# Fitting a minibinder to a Thalassobaculum PAS domain-containing protein

The target is a PAS domain-containing protein from Thalassobaculum sp., and the sequence shown may be just one domain of it.

Target sequence: MLDSERWRISIRPLHDGVPAFPGFESIVDLWNRKRGGRLLPSRRDFELWDLGHWAGHVNFSIRTDRGPRFSLYGSENARLFGKDLTGQFLCDHIVDDYRSEIVSFFEELSRQIAVGHISGQSVMLDRQWLSVETLVLPLGDDHLIANRFMHVINAAIGPWMGTPRGWLADPH

The site spans helices, strands and loops, mixing arginines and other polar residues with leucines and aromatic rings. Facing it is a helical binder of 79 residues.

Starting binder: SLEEKLEEFQKRFDKLKADYSGMTKELTDEKNEAAAAAASGSGGPQAAEDAEIYASQIILAFFWFIYEFFKILYEVFLN

This is the structural model for those sequences.
């Protein structure tokens, strides 16, 4: 059972509209523009130069039955979390108590075709002193099935204070 | 000072190199996976087209890297 004071999880199905999360406005807008009239953008709809100030703060992953496997781990995320996790499974680096919930979270994003948001104290091994806010945007190679994820991370050293941190907030 | 400018340039260039390296590695892995699927027939005709698209994106990433290198140089030293 998850400690609700440590975690906050939000799953917003796209059929309810494109959600707004404070501090993530520009990346959600980019994602929405890239999908156009299709249900989902694909991974190849995003070029390195599209990301702007988010470059290095974005990971890309592939959905697997073991949870997401990173295809690209952003350079700033690697610096902050101490290791480049490209090619590795997210859940291999999660404290054991939280693994099943993290797997379920990503499976629900896929099943519902939804945007996910997690905020709270990090449950990453050897990085539990970080406060983390992660936005997860679904991607589909065929624009229909959510088989990949775009992870947008805002993290800081210190305890989670119960509110999102906006150190990478959109200047608008 | 020149020392401060060199440090800023090094910091921005190191980030650019890391971002470029990560993206091109991912594109190369995706290209190789698509090419393997095309060769085995499991990916259908889309797999060969996907491999060509990824190859094109690798080339574009190189020109973008060159552009960003000179942009950093201009912004740090010539502003």
């Amino acid at each position: 059972m998850l400690d609700s004071e440590r975690w906050r999880i939000s799953i917003r199905p796209l059929h309810d509209g494109v959600p707004a999360f404070p501090g993530f406005e520009s990346i959600v807008d980019l994602w929405n523009r890239k999908r156009g009239g299709r249900l989902l953008p694909s991974r190849r709809d995003f070029e390195l130069w599209d990301l702007g100030h988010w470059a290095g703060h974005v990971n890309f992953s592939i959905r697997t039955d073991r949870g997401p496997r990173f295809s690209l781990y952003g350079s700033e995320n690697a610096r902050l979390f101490g290791k480049d996790l490209t090619g590795q499974f997210l859940c291999d680096h999660i404290v054991d108590d939280y693994r099943s919930e993290i797997v379920s979270f990503f499976e629900e994003l896929s099943r519902q075709i939804a945007v996910g948001h997690i905020s709270g104290q990090s449950v990453m091994l050897d990085r539990q002193w970080l406060s983390v806010e992660t936005l997860v945007l679904p991607l589909g190679d065929d624009h229909l099935i959510a088989n990949r994820f775009m992870h947008v991370i805002n993290a800081a050293i210190g305890p989670w204070m119960g509110t999102p941190r906006g150190w990478l907030a959109d200047p608008h | 000072s020149l020392e401060e400018k060199l440090e800023e340039f090094q910091k921005r260039f190191d980030k650019l190199k890391a971002d470029y390296s990560g993206m091109t590695k991912e594109l190369t892995d995706e290209k190789n996976e698509a090419a393997a699927a095309a060769a085995s027939g499991s990916g259908g005709p889309q797999a060969a087209e996907d491999a060509e698209i990824y190859a094109s994106q690798i080339i574009l990433a190189f020109f973008w890297f060159i552009y960003e290198f000179f942009k950093i140089l201009y912004e740090v030293f010539l502003n």

On binder helix 1, K15 and D19 hydrogen-bond to the target's A55 backbone and S75, respectively. Binder M23 rests on target L48, while binder E26 and E30 form salt bridges with target R43 and R148. On helix 2, binder D50, Y54 and Q57 gather around target R44, and binder L60 and W64 meet target W49.

Each variant changes the parent sequence, meaning the best binder so far. All structures and outcomes here come from computational prediction, and none is measured in an experiment.

## E30S

Q: What happens when binder E30, on helix 1, becomes serine?

A: Predicted affinity decreases. The glutamate forms a salt bridge with target R148, which a short, neutral serine cannot reproduce. That loss is a plausible cause, although the variant has no reliable modelled position in which to check it.

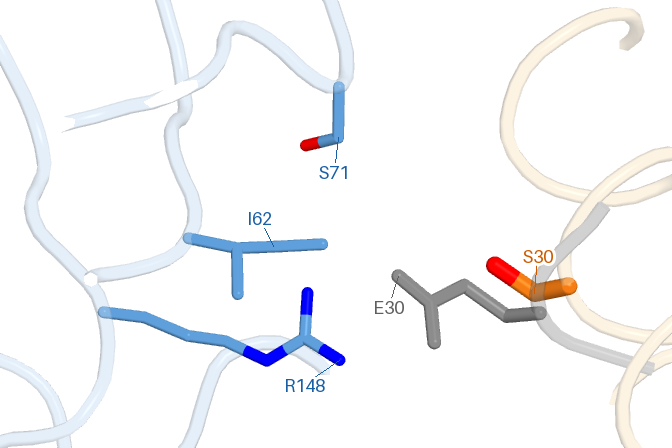
E30S near target I62, S71 and R148, with the old side chain in gray, the new one in orange and target residues in blue. Dashes in these pictures mark polar contacts in a single prediction; only those that persist from model to model count as bonds in the text.

## K25E

Q: How does reversing a charge on helix 1 with K25E affect the design?

A: The change is predicted to be damaging. The lysine only grazes target T86, yet the variant cannot be placed with confidence. So faint a contact does not explain the result.

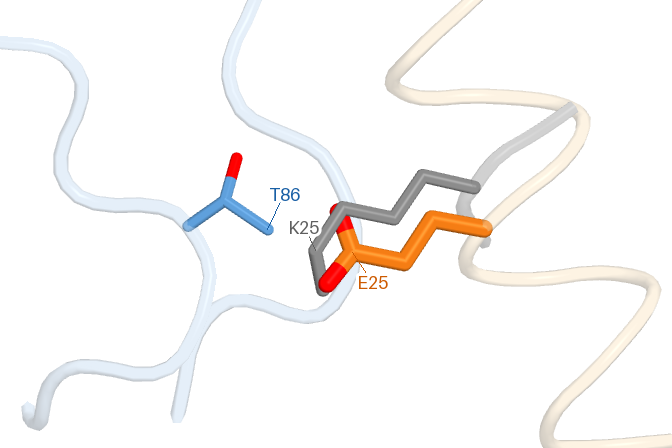
K25E beside target T86.

## D19R + I53R

Q: What if each helix gains an arginine, through D19R + I53R?

A: The variant underperforms in silico, and its placement is uncertain. Binder D19 lies against target L48 and hydrogen-bonds to target S75, while binder I53 skims target R44. Added positive charge may suit this arginine-rich site poorly, but neither change can be blamed alone.

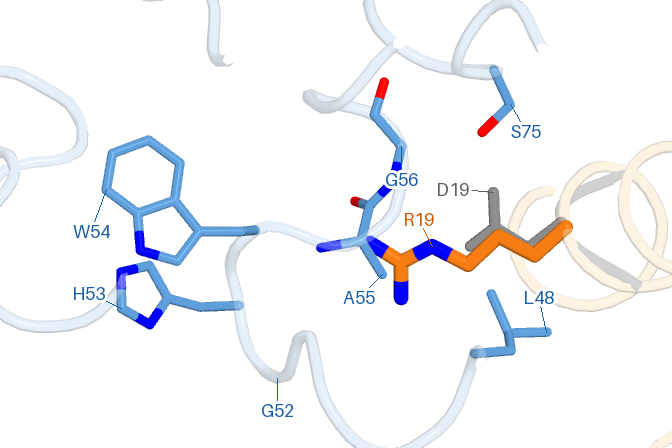
D19R laid onto the parent's pose, near target L48, A55, G56 and S75.

## E26W + D50Q

Q: What follows when E26W + D50Q removes an acid from each helix?

A: The pair is predicted to be tolerated, with no clear gain, so the parent sequence stays. Binder E26 pairs with target R43, hydrogen-bonds to target S71 and touches target L72. The variant sits differently: W26 hydrogen-bonds to the target's R79 backbone and lies against its L80, W129 and I157. Binder Q50 has no steady partner in place of the salt bridge to target R44. Similar outcomes can hide different interfaces.

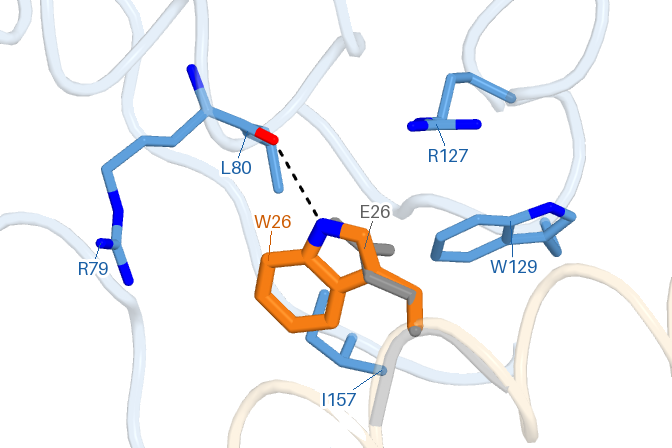
E26W with the old binder laid onto the new pose, near target R79, L80, W129 and I157.

## G22A

Q: What does a single methyl group, added to helix 1 by G22A, do?

A: It gives a poorer predicted binder. The glycine lightly touches target L72, and no dependable arrangement emerges with alanine. Although alanine generally favors helices, this spot may prefer minimal bulk.

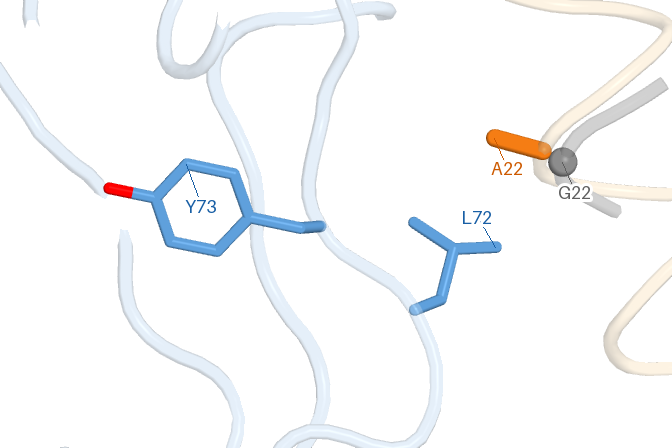
G22A beside target L72 and Y73.

## Q57F

Q: How does an aromatic ring fare on helix 2, in Q57F?

A: Predicted affinity is about unchanged, and the change is not kept. The glutamine hydrogen-bonds to target E47 and the target's R44 backbone, whereas phenylalanine leans against R44. The new packing may offset the lost polar contacts.

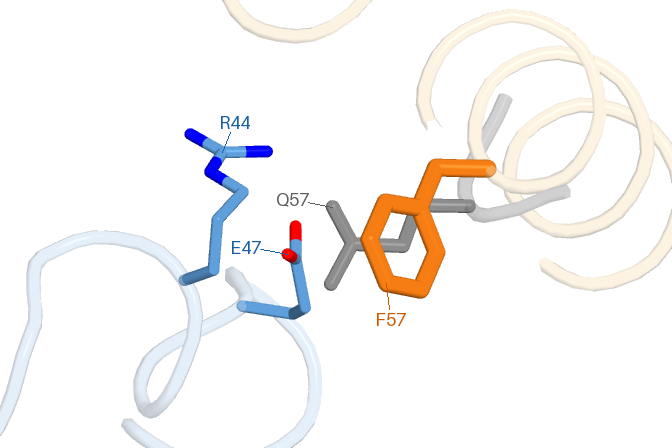
Q57F with target R44 and E47.

## L60Y

Q: And what about a ring one turn further along, with L60Y?

A: This is predicted to destabilize the complex. The leucine sits against target W49. A larger, more polar tyrosine may fit there less well, but its position is too uncertain to show how.

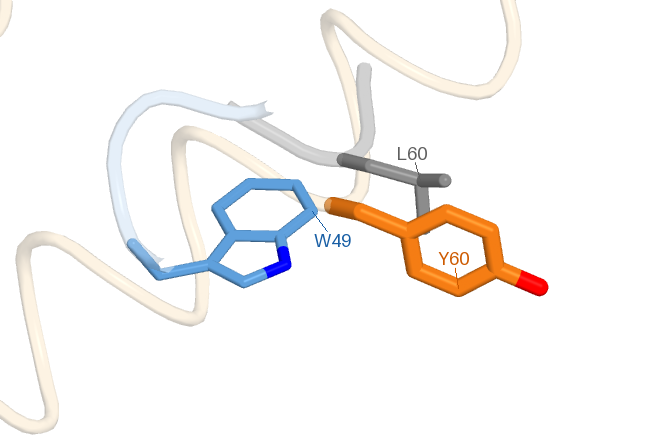
L60Y beside target W49.

## D19N + D50E

Q: What comes of two conservative changes, D19N + D50E?

A: Predicted affinity falls, and no trustworthy pose emerges. D19N neutralizes the helix 1 partner of target S75, while D50E lengthens the helix 2 partner of target R44. Either charge or geometry could matter, and the pair cannot separate them.

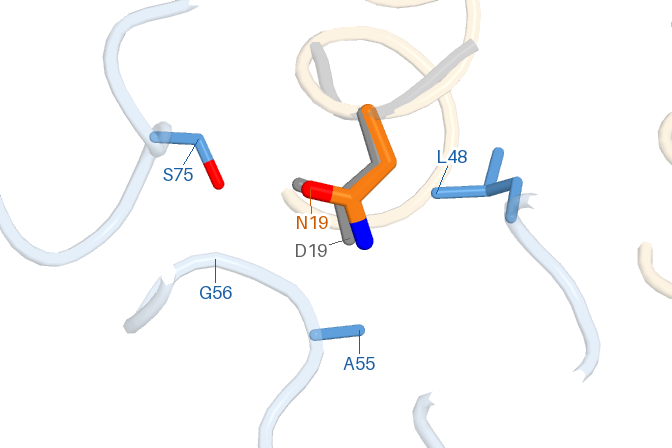
D19N laid onto the parent's pose, near target L48, A55, G56 and S75.

## A18Q + K25L

Q: How does helix 1 respond to A18Q + K25L?

A: The result is a poorer predicted binder. Binder A18 and K25 only brush target S75 and T86, respectively, and the variant's placement is unresolved. These contacts leave the decline unexplained.

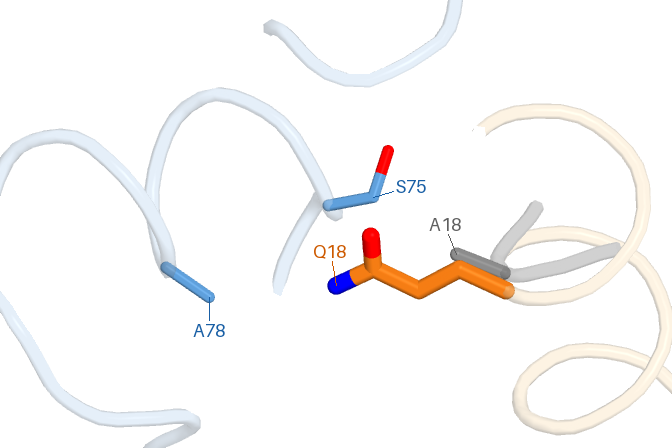
A18Q laid onto the parent's pose, near target S75 and A78.

## A18E + I53T

Q: Suppose both helices become more polar, through A18E + I53T. What then?

A: The pair is predicted to be damaging, so the starting binder remains the parent sequence. The original side chains make only glancing contact with target S75 and R44. Without a credible pose for the variant, the cause stays open.

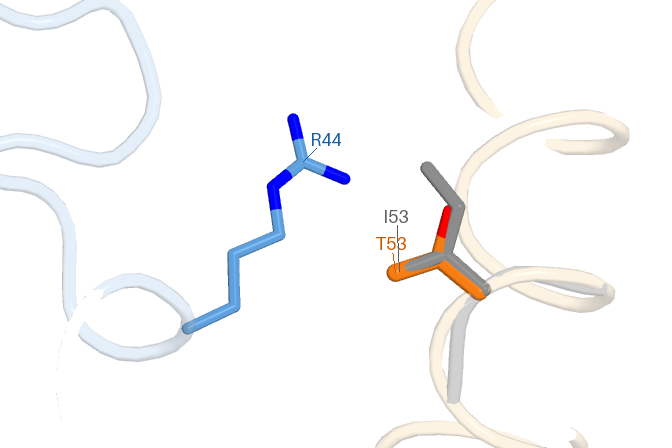
I53T laid onto the parent's pose, beside target R44.

## M23W

Q: What happens when M23W puts tryptophan on helix 1?

A: Predicted affinity increases greatly. Methionine rests on target L48 alone, while tryptophan keeps that contact and reaches target R43, F46, E47, L51, F60 and L72. Its broad, rigid ring probably fills a largely hydrophobic pocket that methionine leaves partly empty. M23W joins the parent sequence.

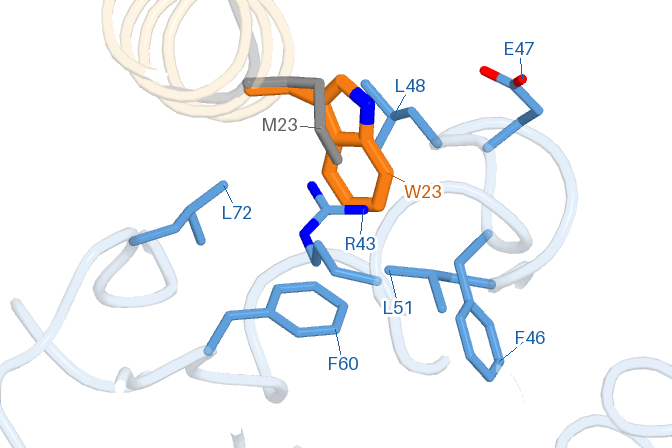
M23W among target R43, F46, E47, L48, L51, F60 and L72.

## Y20V + W64L

Q: What if Y20V + W64L trades a ring on each helix for a smaller aliphatic side chain?

A: The variant underperforms badly in silico. Binder W64 covers target L48 and W49, but leucine retains only W49. Binder Y20 grazes target L48, whereas valine meets target W49. Elsewhere, binder E68 also reaches that tryptophan, and binder Q57 loses its hydrogen bond to target E47. Reduced cover of target L48 may be the cost, though neither change is tested alone.

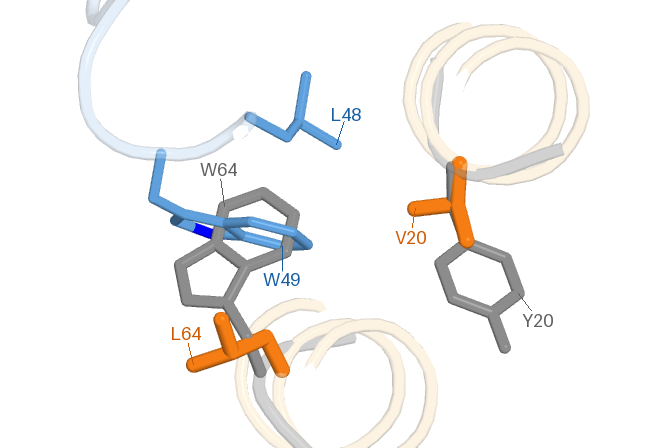
Y20V + W64L with target L48 and W49.

## W23P + I53S

Q: What is the effect of W23P on helix 1 together with I53S on helix 2?

A: The pair is predicted to destabilize the complex severely. The binder shifts, exchanging the tryptophan's pocket for proline contacts with target D126 and W129. Binder I53 rests on target R44 in the parent, but serine merely skims target I157. Losing the ring and putting proline in a helix are both likely costs, and I53S may contribute too.

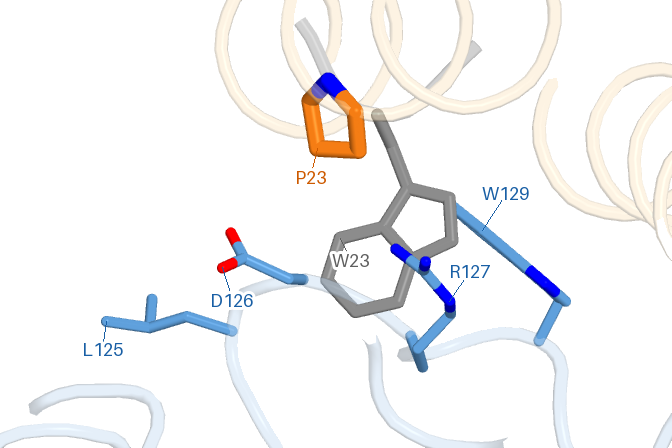
W23P with the old binder laid onto the new pose, near target L125, D126, R127 and W129.

## E26L + D50W

Q: How does the design fare when E26L + D50W replaces an acid on each helix with a hydrophobic residue?

A: The combination is predicted to be advantageous, and both changes are carried forward. Binder L26 gives up a salt bridge and a hydrogen bond but nestles against target R43, S71 and L72. Binder W50 trades its predecessor's salt bridge for packing against target R44 and D141. Target R43 loses contact with binder W23 and gains a salt bridge to binder E30. Nonpolar contact may pay off here because another acid takes over that charge pairing, but the credit belongs to the pair.

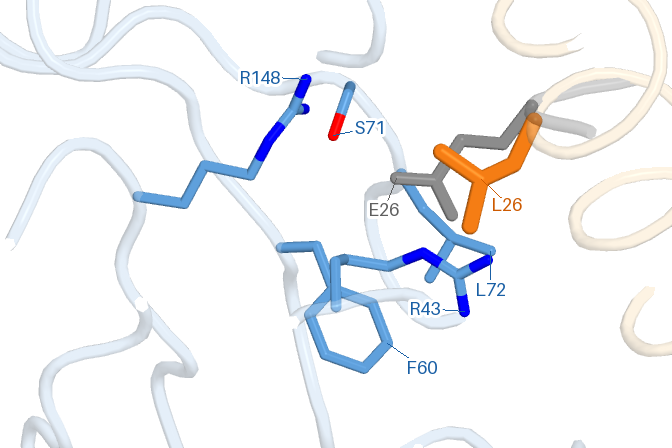
E26L among target R43, F60, S71, L72 and R148.

## K15A + F63Y

Q: What results from trimming a helix 1 lysine and adding a helix 2 hydroxyl, in K15A + F63Y?

A: This variant outperforms the parent sequence in silico and replaces it. Binder K15 hydrogen-bonds to the target's A55 backbone and lies against its E76, while alanine only brushes target S75, E76 and R79. Binder F63 has no steady partner, and tyrosine just reaches target W49.

Binder D19 leaves target L48 and engages target S75 more closely, adding a hydrogen bond to its backbone. Binder Q57 switches a hydrogen bond from target E47 to R43, and binder L60 stops packing against target W49. The gain may come from this resettling, with neither change isolated.

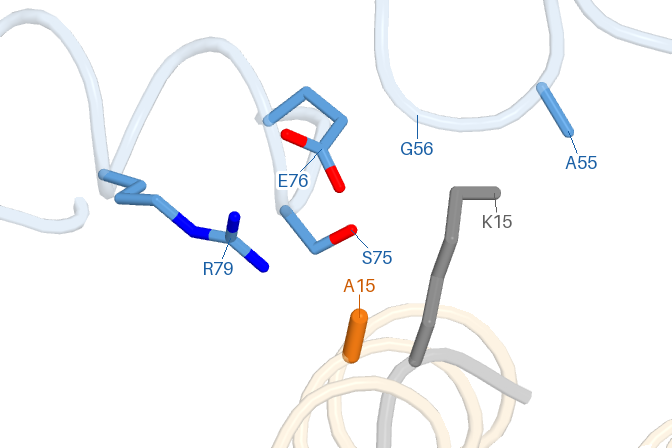
K15A near target A55, G56, S75, E76 and R79.

## A61L

Q: What does a larger hydrophobic side chain do on helix 2, in A61L?

A: Predicted affinity decreases. Alanine scarcely meets target L48, while leucine presses against target L48 and W49, and binder K25 and L60 gain contacts too. However, binder E30 loses its packing against target R43 and its salt bridge to target R148, and binder Y54 leaves target R44. Local bulk may nudge the binder away from more useful interactions.

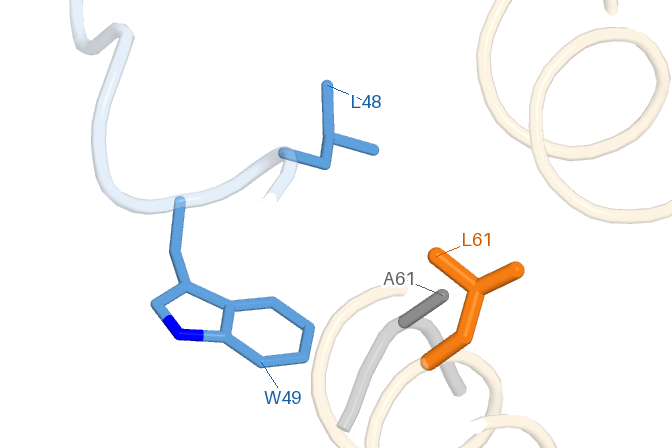
A61L with target L48 and W49.

## G22V + Q57T

Q: What if G22V + Q57T gives each helix a beta-branched residue?

A: Together they are predicted to be damaging. Valine makes fuller contact with target L72 than glycine does, but threonine loses the glutamine's hydrogen bonds to target R43 and R44. Binder D19 loosens its hold on target S75, and binder E30 loses its bridge to target R148, despite some new packing elsewhere. Crowding at binder position 22, shorter reach at 57 or the low helix preference of both residues could contribute.

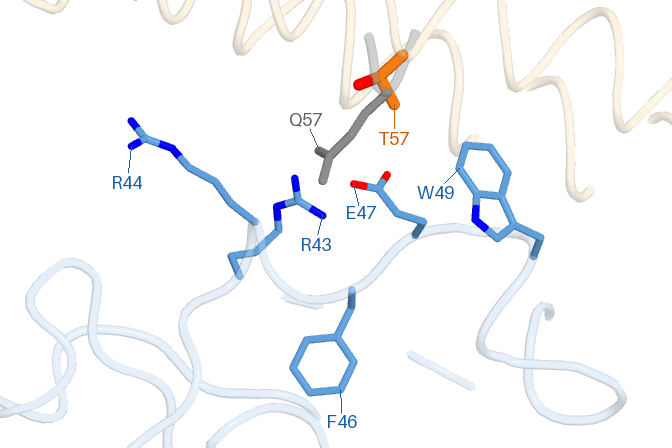
Q57T near target R43, R44, F46, E47 and W49.

## A18G

Q: What follows from removing a methyl group on helix 1, with A18G?

A: The variant is a poorer predicted binder. Alanine's light touch on target S75 disappears, while binder L60 regains packing against target W49. These contacts explain little, but glycine's flexibility may weaken the helix.

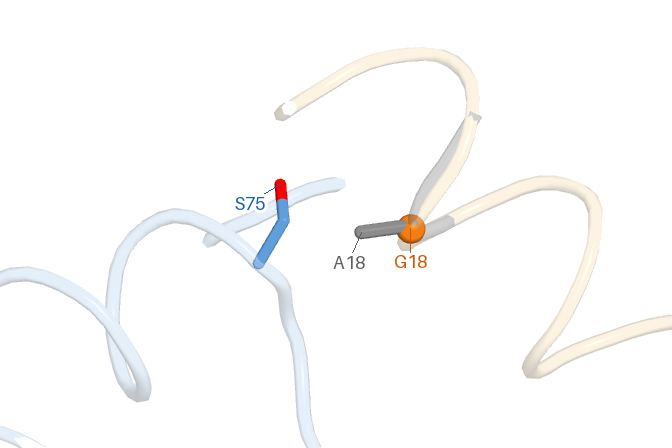
A18G beside target S75.

## What this target wants from a binder

The best design carries K15A + M23W + E26L + D50W + F63Y. It is a far better predicted binder than the start, with a confidently modelled interface.

Final binder: SLEEKLEEFQKRFDALKADYSGWTKLLTDEKNEAAAAAASGSGGPQAAEWAEIYASQIILAFYWFIYEFFKILYEVFLN

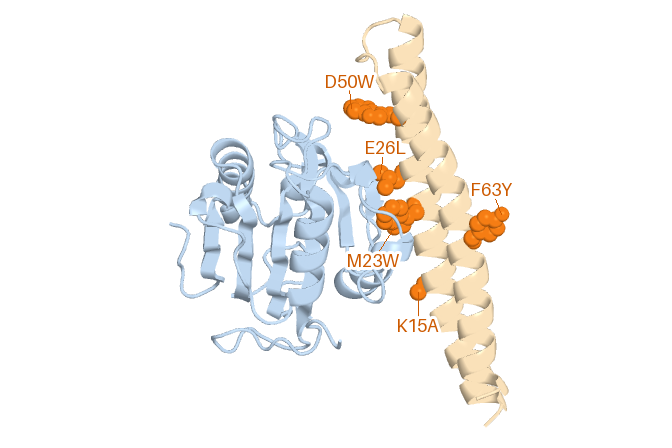
The final complex, with the target in pale blue, the binder in pale orange and side chains that differ from the start as orange spheres.

Above all, the predictions favor a large aromatic side chain at binder position 23, where tryptophan meets target F46, L48, L51, F60 and L72. Along the same helix, they favor an aspartate at 19 to hydrogen-bond with target S75, a leucine at 26 against target S71 and L72, and a glutamate at 30 to pair with target R43 and R148.

On helix 2, the favored design places the rings of W50 and Y54 against target R44, W64 over target L48 and W49, and Y67 against target W49. Binder L60 hydrogen-bonds to that tryptophan through its backbone. Binder Q57 supplies hydrogen bonds to target R43 and R44, although phenylalanine is tolerated there in the starting design. Binder L26 with W50, and A15 with Y63, are supported only as pairs.

The predictions argue against extra bulk at binder positions 22, 60 and 61, glycine at 18, glutamate at 25 and serine at 30. Paired changes that remove binder D19 also fare worse, and those that remove W23 or W64 fare far worse. Added packing appears most useful when it fills available space and leaves the target's arginines with partners.